# Designing a minibinder against fungal thioredoxin-1

The target was fungal thioredoxin-1: MVKQVSDSSEFKSIVCQDKLVVVDFFATWCGPCKAIAPKFEQFSNTYSDATFIKVDVDQLSEIAAEAGVHAMPSFFLYKNGEKIEEIVGANPAKLEASIKANL

The starting binder was: DYLTEEEYYEIAREKLEEEYKKYGDEDAIFFYKLRVKSKDGFKEYRIFIELKDYSLEEVLEILRRKIREIMEEVRR

Co-folded model of the target and the binder:
């Protein structure tokens, strides 16, 4: 299950967990973002030991900027508040491999 | 101070070239936030450019066109 984050405080609280957090930075008008979204939802169910969230870059633009988002979709992997991996673009195989490697 | 169209373009171009070098082959959309001074203060515009299947020269021309359109709108 993928939770859409509603504010900056919520985002920061979630990414500080001592477990893998996978963040989908997306926009509602972004075609590639829409194309990969079903796979991201599938991954959230398959890899239940990790937390999956999504961030709308138009709603939370400051968080996207602070995180270093310059293209969409961007999938940033966090542990303990630190970004440990970036996957940019709609490449579900690359994303899945990165998730499995960092569990 | 007011920046020219070319000055805004040069700033954005540097970021686009950097991202294209890293992700130009990915199915991704480049995102850039442009803050433009207008008569009523600052206005914020968002620029989006598809990277996949376009050369760097092509995406840079798209960027220049988008900035020109924004500057024409701001001057109205």
């Amino acid at each position: 299950m993928v939770k859409q984050v509603s504010d900056s405080s919520e985002f920061k609280s979630i990414v500080c967990q001592d477990k893998l957090v996978v963040v989908d930075f997306f926009a509602t008008w972004c075609g590639p973002c829409k194309a990969i979204a079903p796979k991201f939802e599938q991954f959230s169910n398959t890899y239940s030991d990790a937390t999956f969230i999504k961030v709308d870059v138009d709603q939370l633009s400051e968080i996207a900027a602070e995180a270093g988002v310059h293209a969409m979709p961007s999938f940033f992997l966090y542990k303990n508040g630190e970004k440990i991996e970036e996957i940019v673009g709609a490449n579900p195989a690359k994303l899945e491999a990165s998730i499995k490697a960092n569990l | 101070d007011y920046l020219t169209e070319e000055e805004y373009y040069e700033i954005a171009r540097e970021k686009l070239e950097e991202e294209y070098k890293k992700y130009g082959d990915e199915d991704a959309i480049f995102f850039y936030k442009l803050r433009v001074k207008s008569k009523d203060g600052f206005k914020e515009y968002r620029i989006f450019i598809e990277l996949k299947d376009y050369s760097l020269e092509e995406v840079l021309e798209i960027l220049r066109r988008k900035i020109r359109e924004i500057m024409e709108e701001v001057r109205r």

All structures and binding outcomes here came from computer prediction, not from measurement.

## The binder's loop and neighbouring contacts

We began with K15N+D27I+F31Q, which greatly underperformed the starting design in silico. Originally, binder Lys15 lay against target His70, Asp27 against Pro32 and Ala90, and Phe31 against Met72, with Asp27 and Phe31 also making backbone hydrogen bonds to the target. The variant could not be placed reliably, so no single mutation could be blamed.

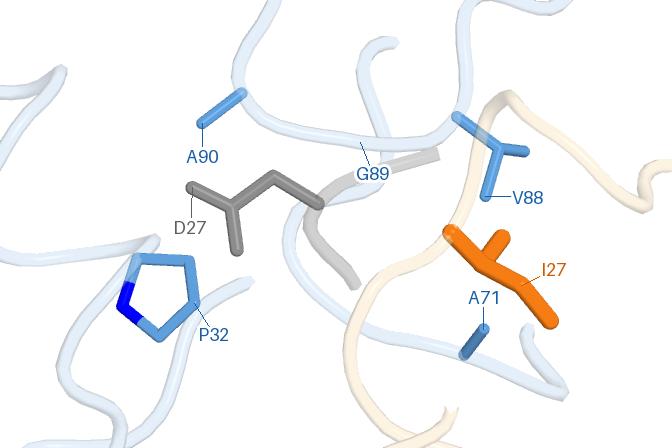
D27I, overlaid on the starting pose near target Pro32 and Ala90, with the old side chain gray, the new one orange and target residues blue. These views use one predicted model apiece and draw its polar contacts as dashes; the description keeps to bonds found in a majority of the models.

E26Q, also made on the starting design, was predicted to be neutral. In the binder's loop, Glu26 had formed a salt bridge with target Lys94, whereas uncharged glutamine only brushed Val88, Gly89 and Asn91. The charge pair seemed dispensable, and the starting design remained the current lead.

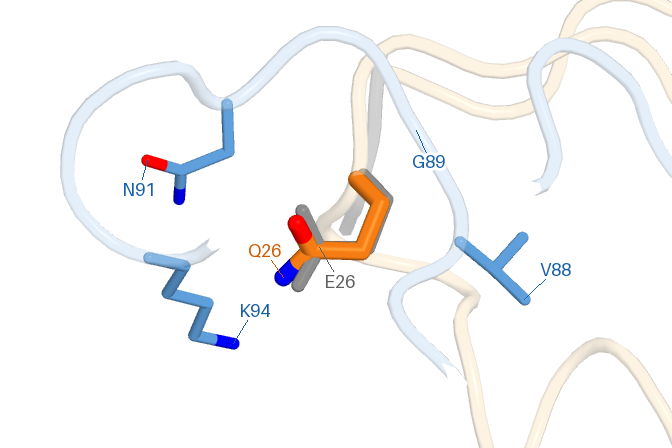
E26Q near target Val88, Gly89, Asn91 and Lys94.

## The binder's two strands

With I29V+F48G, predicted binding was stronger, and this variant became the current lead. On the first strand, valine preserved isoleucine's packing against target Trp29, Cys30 and Pro32, and its backbone hydrogen bond to Met72. On the second, glycine gave up most of Phe48's contact with target Trp29 and Met72. Meanwhile, binder Phe31 gained contact with target Trp29 and Val57, and Arg46 packed against Asp58. Removing bulk may have let the strands settle closer, though the two mutations' effects could not be separated.

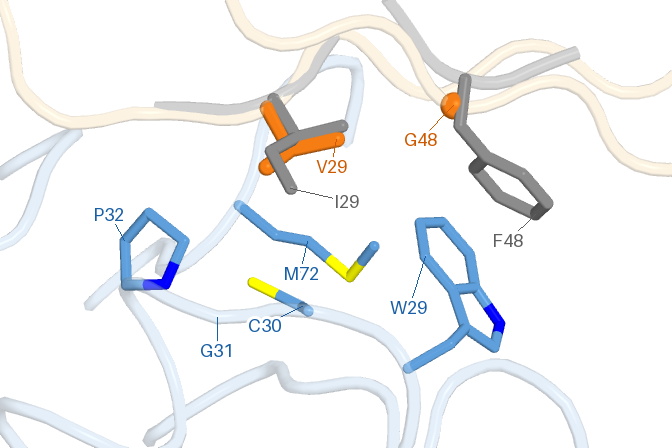
I29V+F48G beside target Trp29, Cys30, Pro32 and Met72.

V29Q+E50A underperformed the current lead in silico. Glutamine hydrogen-bonded to the backbone of target Gly31 but lost the packing on Trp29 and Cys30. Binder position 50 had no lasting target contact either way. A polar side chain probably suited this greasy patch poorly, although the second mutation may have contributed.

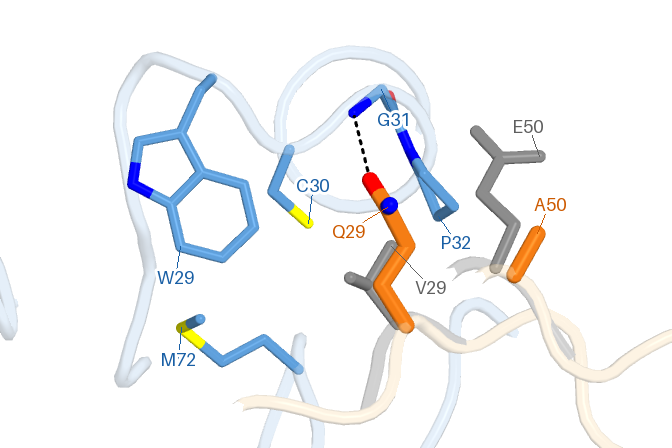
V29Q+E50A, with target Trp29, Cys30, Gly31, Pro32 and Met72.

V29W alone was predicted to impair binding. The binder's tryptophan touched the same target residues as valine and kept the backbone bond to Met72. The contacts therefore offered no explanation, though the large ring may have fitted awkwardly.

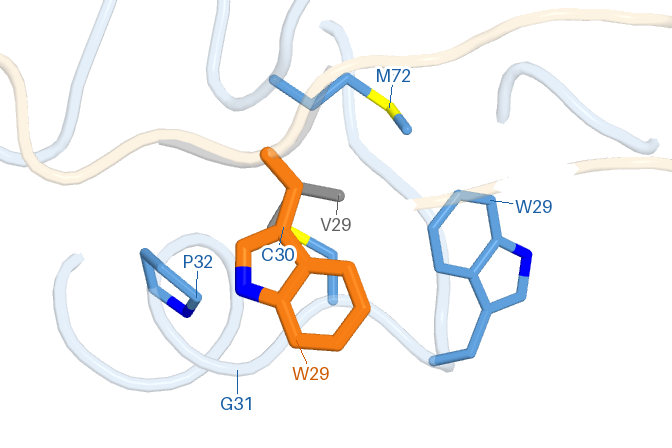
V29W next to target Trp29, Cys30, Pro32 and Met72.

Next came F31Y+R46P+E50V, which outperformed the current lead in silico and replaced it. Tyrosine retained Phe31's packing on target Trp29, Val57 and Met72, along with the backbone bond to His70. Proline gave up Arg46's salt bridge to target Asp58, and Val50 made no sustained target contact. Binder Lys33 now rested against target Ser61. No one mutation could take the credit, but this combination evidently did not need the salt bridge.

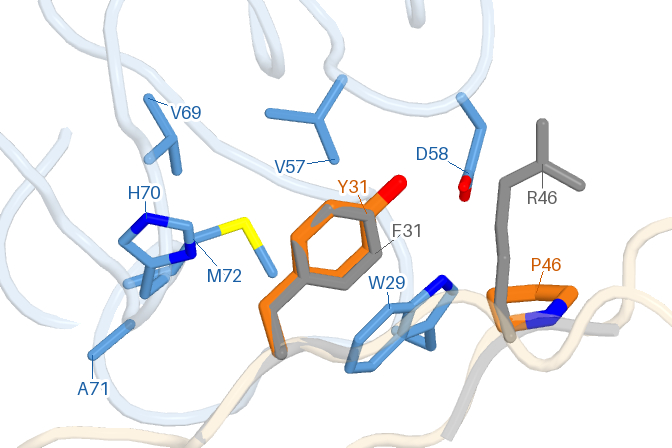
F31Y and R46P near target Trp29, Val57, Asp58, His70 and Met72.

## The first helix and target His70

Under E19H, predicted binding was much weaker. Binder Glu19 had packed against target His70, but histidine only grazed Ala71 and Val88, and binder Lys15 also lost its packing and hydrogen bond to His70. New polar contacts from binder Lys22 and Tyr23 to target Glu86 did not compensate. The helix appeared to have shifted away from His70.

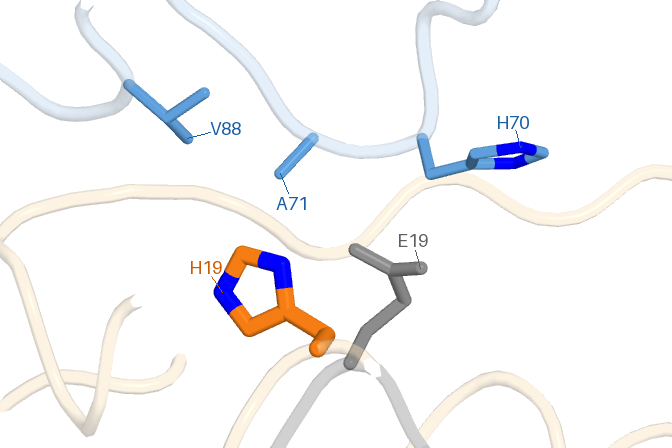
E19H near target His70, Ala71 and Val88.

K15I left predicted binding about the same and was not kept. Isoleucine could not supply lysine's hydrogen bond to target His70, yet it still packed there. This suggested that covering the ring mattered more than bonding to it.

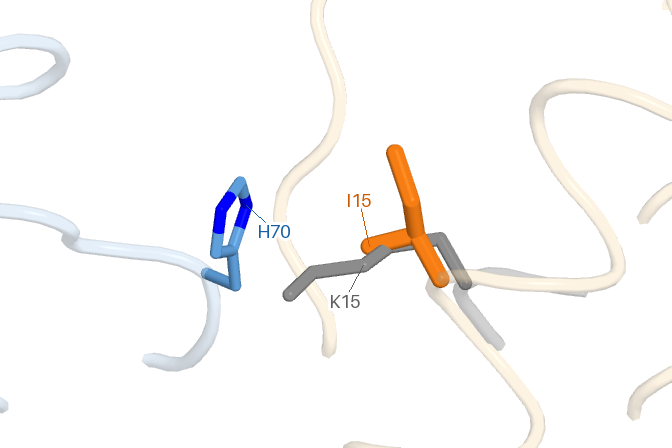
K15I beside target His70.

## Around the strands and loop

V29A was predicted to be deleterious. Alanine kept the backbone bond to target Met72 but no longer packed on Trp29, Cys30 or Pro32. Binder Lys15 also lost its hydrogen bond to target His70, and Lys33 its packing on Ser61. A methyl group was probably too small to fill the site.

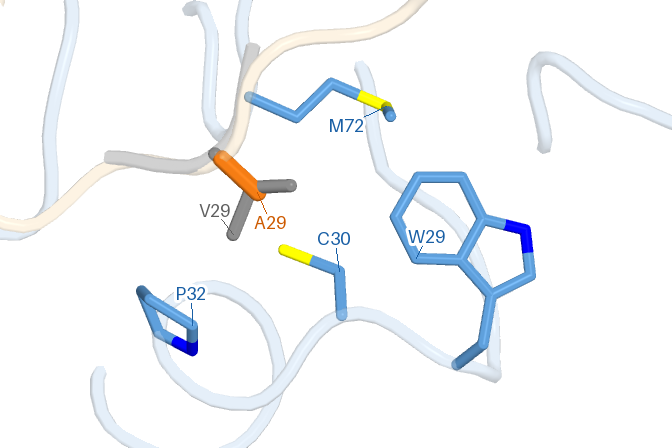
V29A with target Trp29, Cys30, Pro32 and Met72.

F42Y+I70V made little difference in silico, so the current lead stood. Neither binder position, on the second strand and second helix respectively, consistently touched the target. A hydrogen bond appeared between binder Tyr31 and target Asp58, without evident benefit.

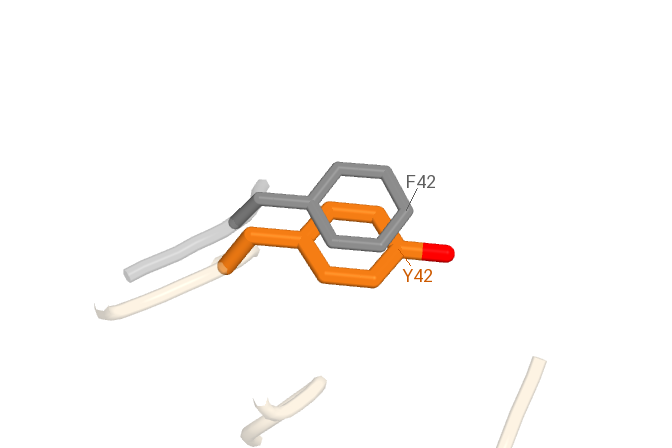
F42Y, with no target residue close enough to draw.

For V29L+P46G, predicted binding was weaker. Leucine held on to target Cys30 and Pro32 but lost Trp29, glycine dropped proline's faint contact with Asp58, and binder Lys15 lost its hydrogen bond to His70. Leucine's shape or glycine's flexibility could have been responsible.

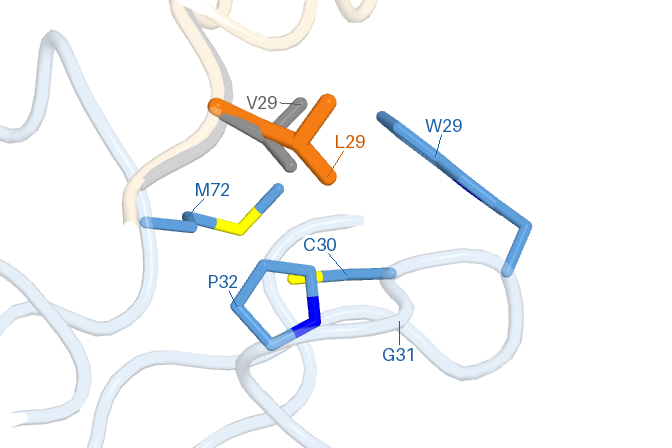
V29L near target Trp29, Cys30, Pro32 and Met72.

E26P+K33N was predicted to impair binding severely. Proline removed the salt bridge to target Lys94, while asparagine scarcely reached Ser61, where binder Lys33 had packed and hydrogen-bonded. A new salt bridge from binder Lys22 to target Glu86 did not rescue it. Since E26Q had shed the Lys94 pairing harmlessly, a constrained loop or the loss at Ser61 seemed likelier causes.

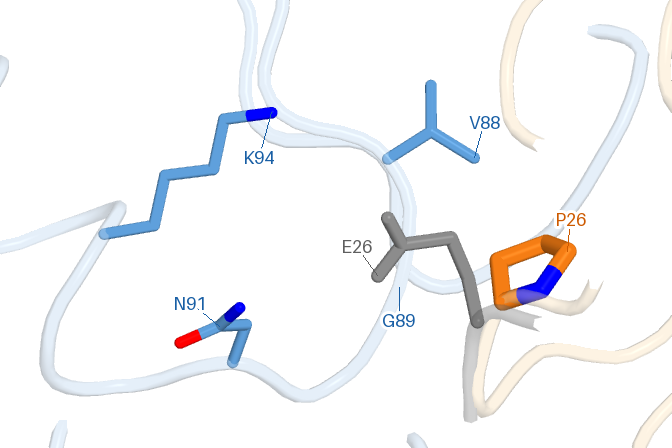
E26P near target Val88, Gly89, Asn91 and Lys94.

V29I+P46E underperformed in silico. Restoring isoleucine preserved valine's contacts, but binder Glu46 placed a negative charge close to target Asp58. Repulsion was a plausible cause, although isoleucine's extra bulk could not be excluded.

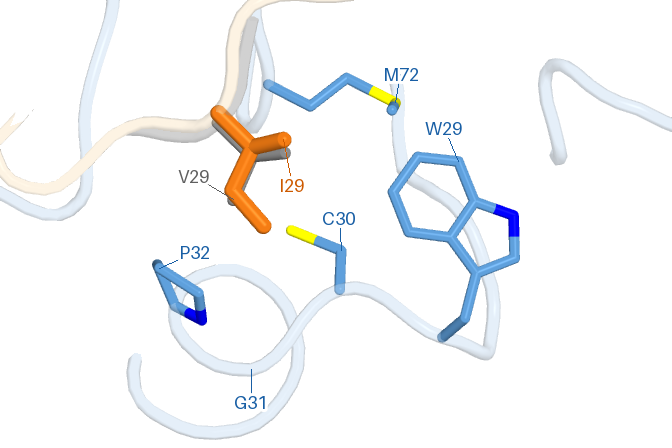
V29I alongside target Trp29, Cys30, Pro32 and Met72.

## The binder's helices and loop

E19Y+E26Y was predicted to be deleterious. Binder Tyr19 still packed on target His70, which Tyr31 now touched too, but Lys15 lost its hydrogen bond there. Tyr26 traded the salt bridge for glancing contact with target Val88 and Lys94. Either ring may have been too bulky, but the contacts did not settle which.

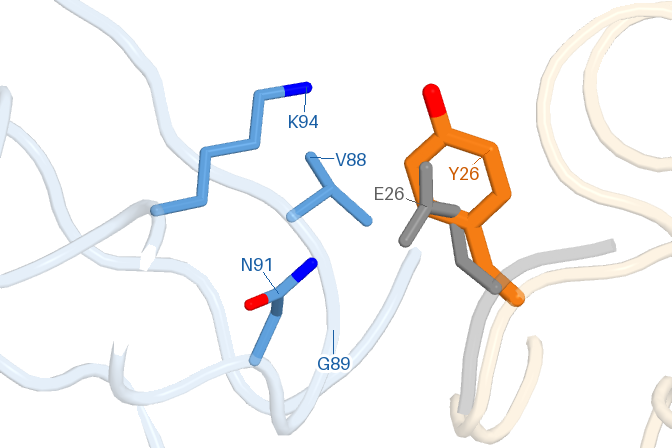
E26Y near target Val88, Gly89, Asn91 and Lys94.

E19V was predicted to improve binding, and it became the current lead. Valine packed on target His70 as glutamate had, while binder Lys15 again lost its hydrogen bond, consistent with that bond being optional. A compact nonpolar group could probably cover His70 without the cost of burying a charge, and with less bulk than histidine or tyrosine.

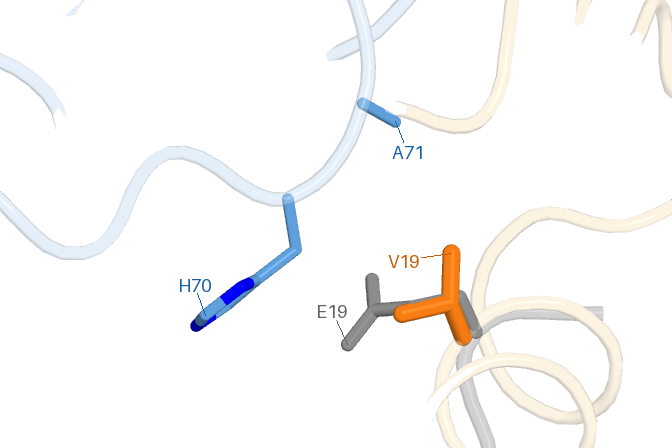
E19V beside target His70 and Ala71.

With E18R, predicted binding was essentially unchanged, and the mutation was dropped. Although it reversed a charge right beside binder Val19, neither side chain made lasting contact with the target.

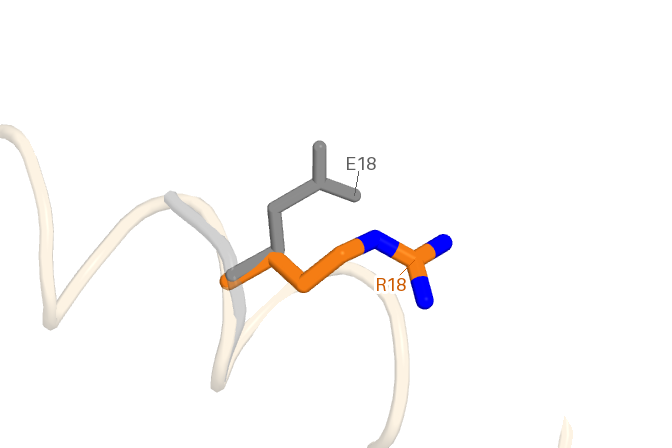
E18R, with no target residue near enough to show.

V74A was predicted to be neutral and was not adopted. On the binder's second helix, neither valine nor alanine engaged the target consistently.

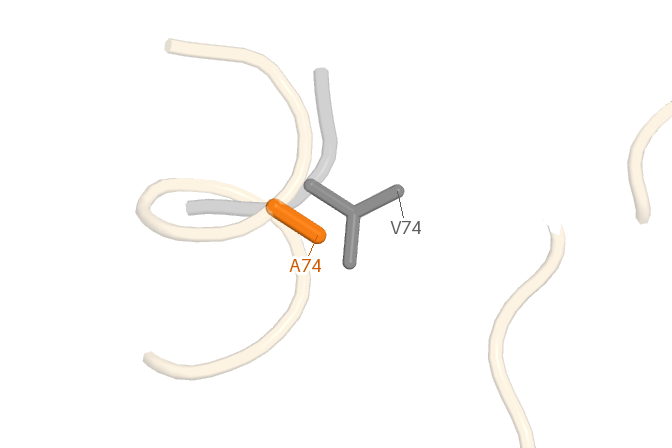
V74A, with no target residue within drawing range.

## What the target wants from a binder

The best design carried E19V+I29V+F31Y+R46P+F48G+E50V. It far outperformed the starting design in silico, and its interface was predicted with confidence.

Its sequence was: DYLTEEEYYEIAREKLEEVYKKYGDEDAVFYYKLRVKSKDGFKEYPIGIVLKDYSLEEVLEILRRKIREIMEEVRR

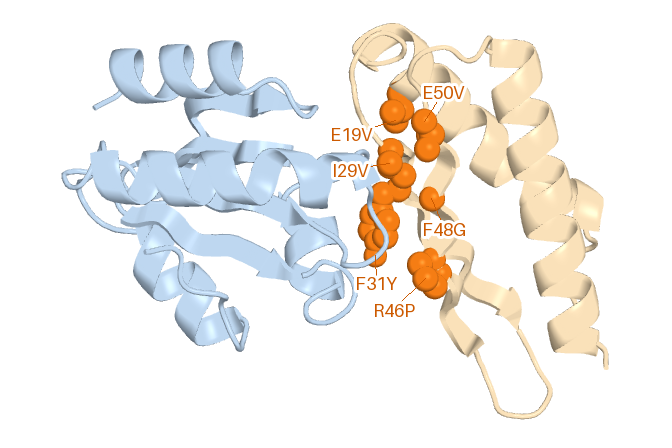
The final complex, with the target pale blue, the binder pale orange and side chains differing from the start as orange spheres.

The predictions favored a binder strand hydrogen-bonded through its backbone at positions 29 and 31 to target Met72 and His70. Position 29 did best with a compact, branched valine against target Cys30 and Pro32; alanine and tryptophan each fared worse. Position 31 carried an aromatic ring against target Trp29, Val57 and Met72, with glycine at binder position 48 perhaps leaving it room.

On the first helix, the predictions favored covering target His70 with valine at position 19 and either lysine or isoleucine at 15. Binder Tyr23 on target Val88, Asp27 on Pro32 and Ala90, and Lys33 at Ser61 completed the packing and hydrogen bonding, though none was tested alone. Salt bridges to target Lys94 and Asp58 appeared optional.

The predictions argued most clearly against histidine at binder position 19 and very small or very large side chains at 29. On evidence from combined mutations only, they also discouraged glutamine at 29, proline at 26, a shorter side chain at 33 and a negative charge facing target Asp58.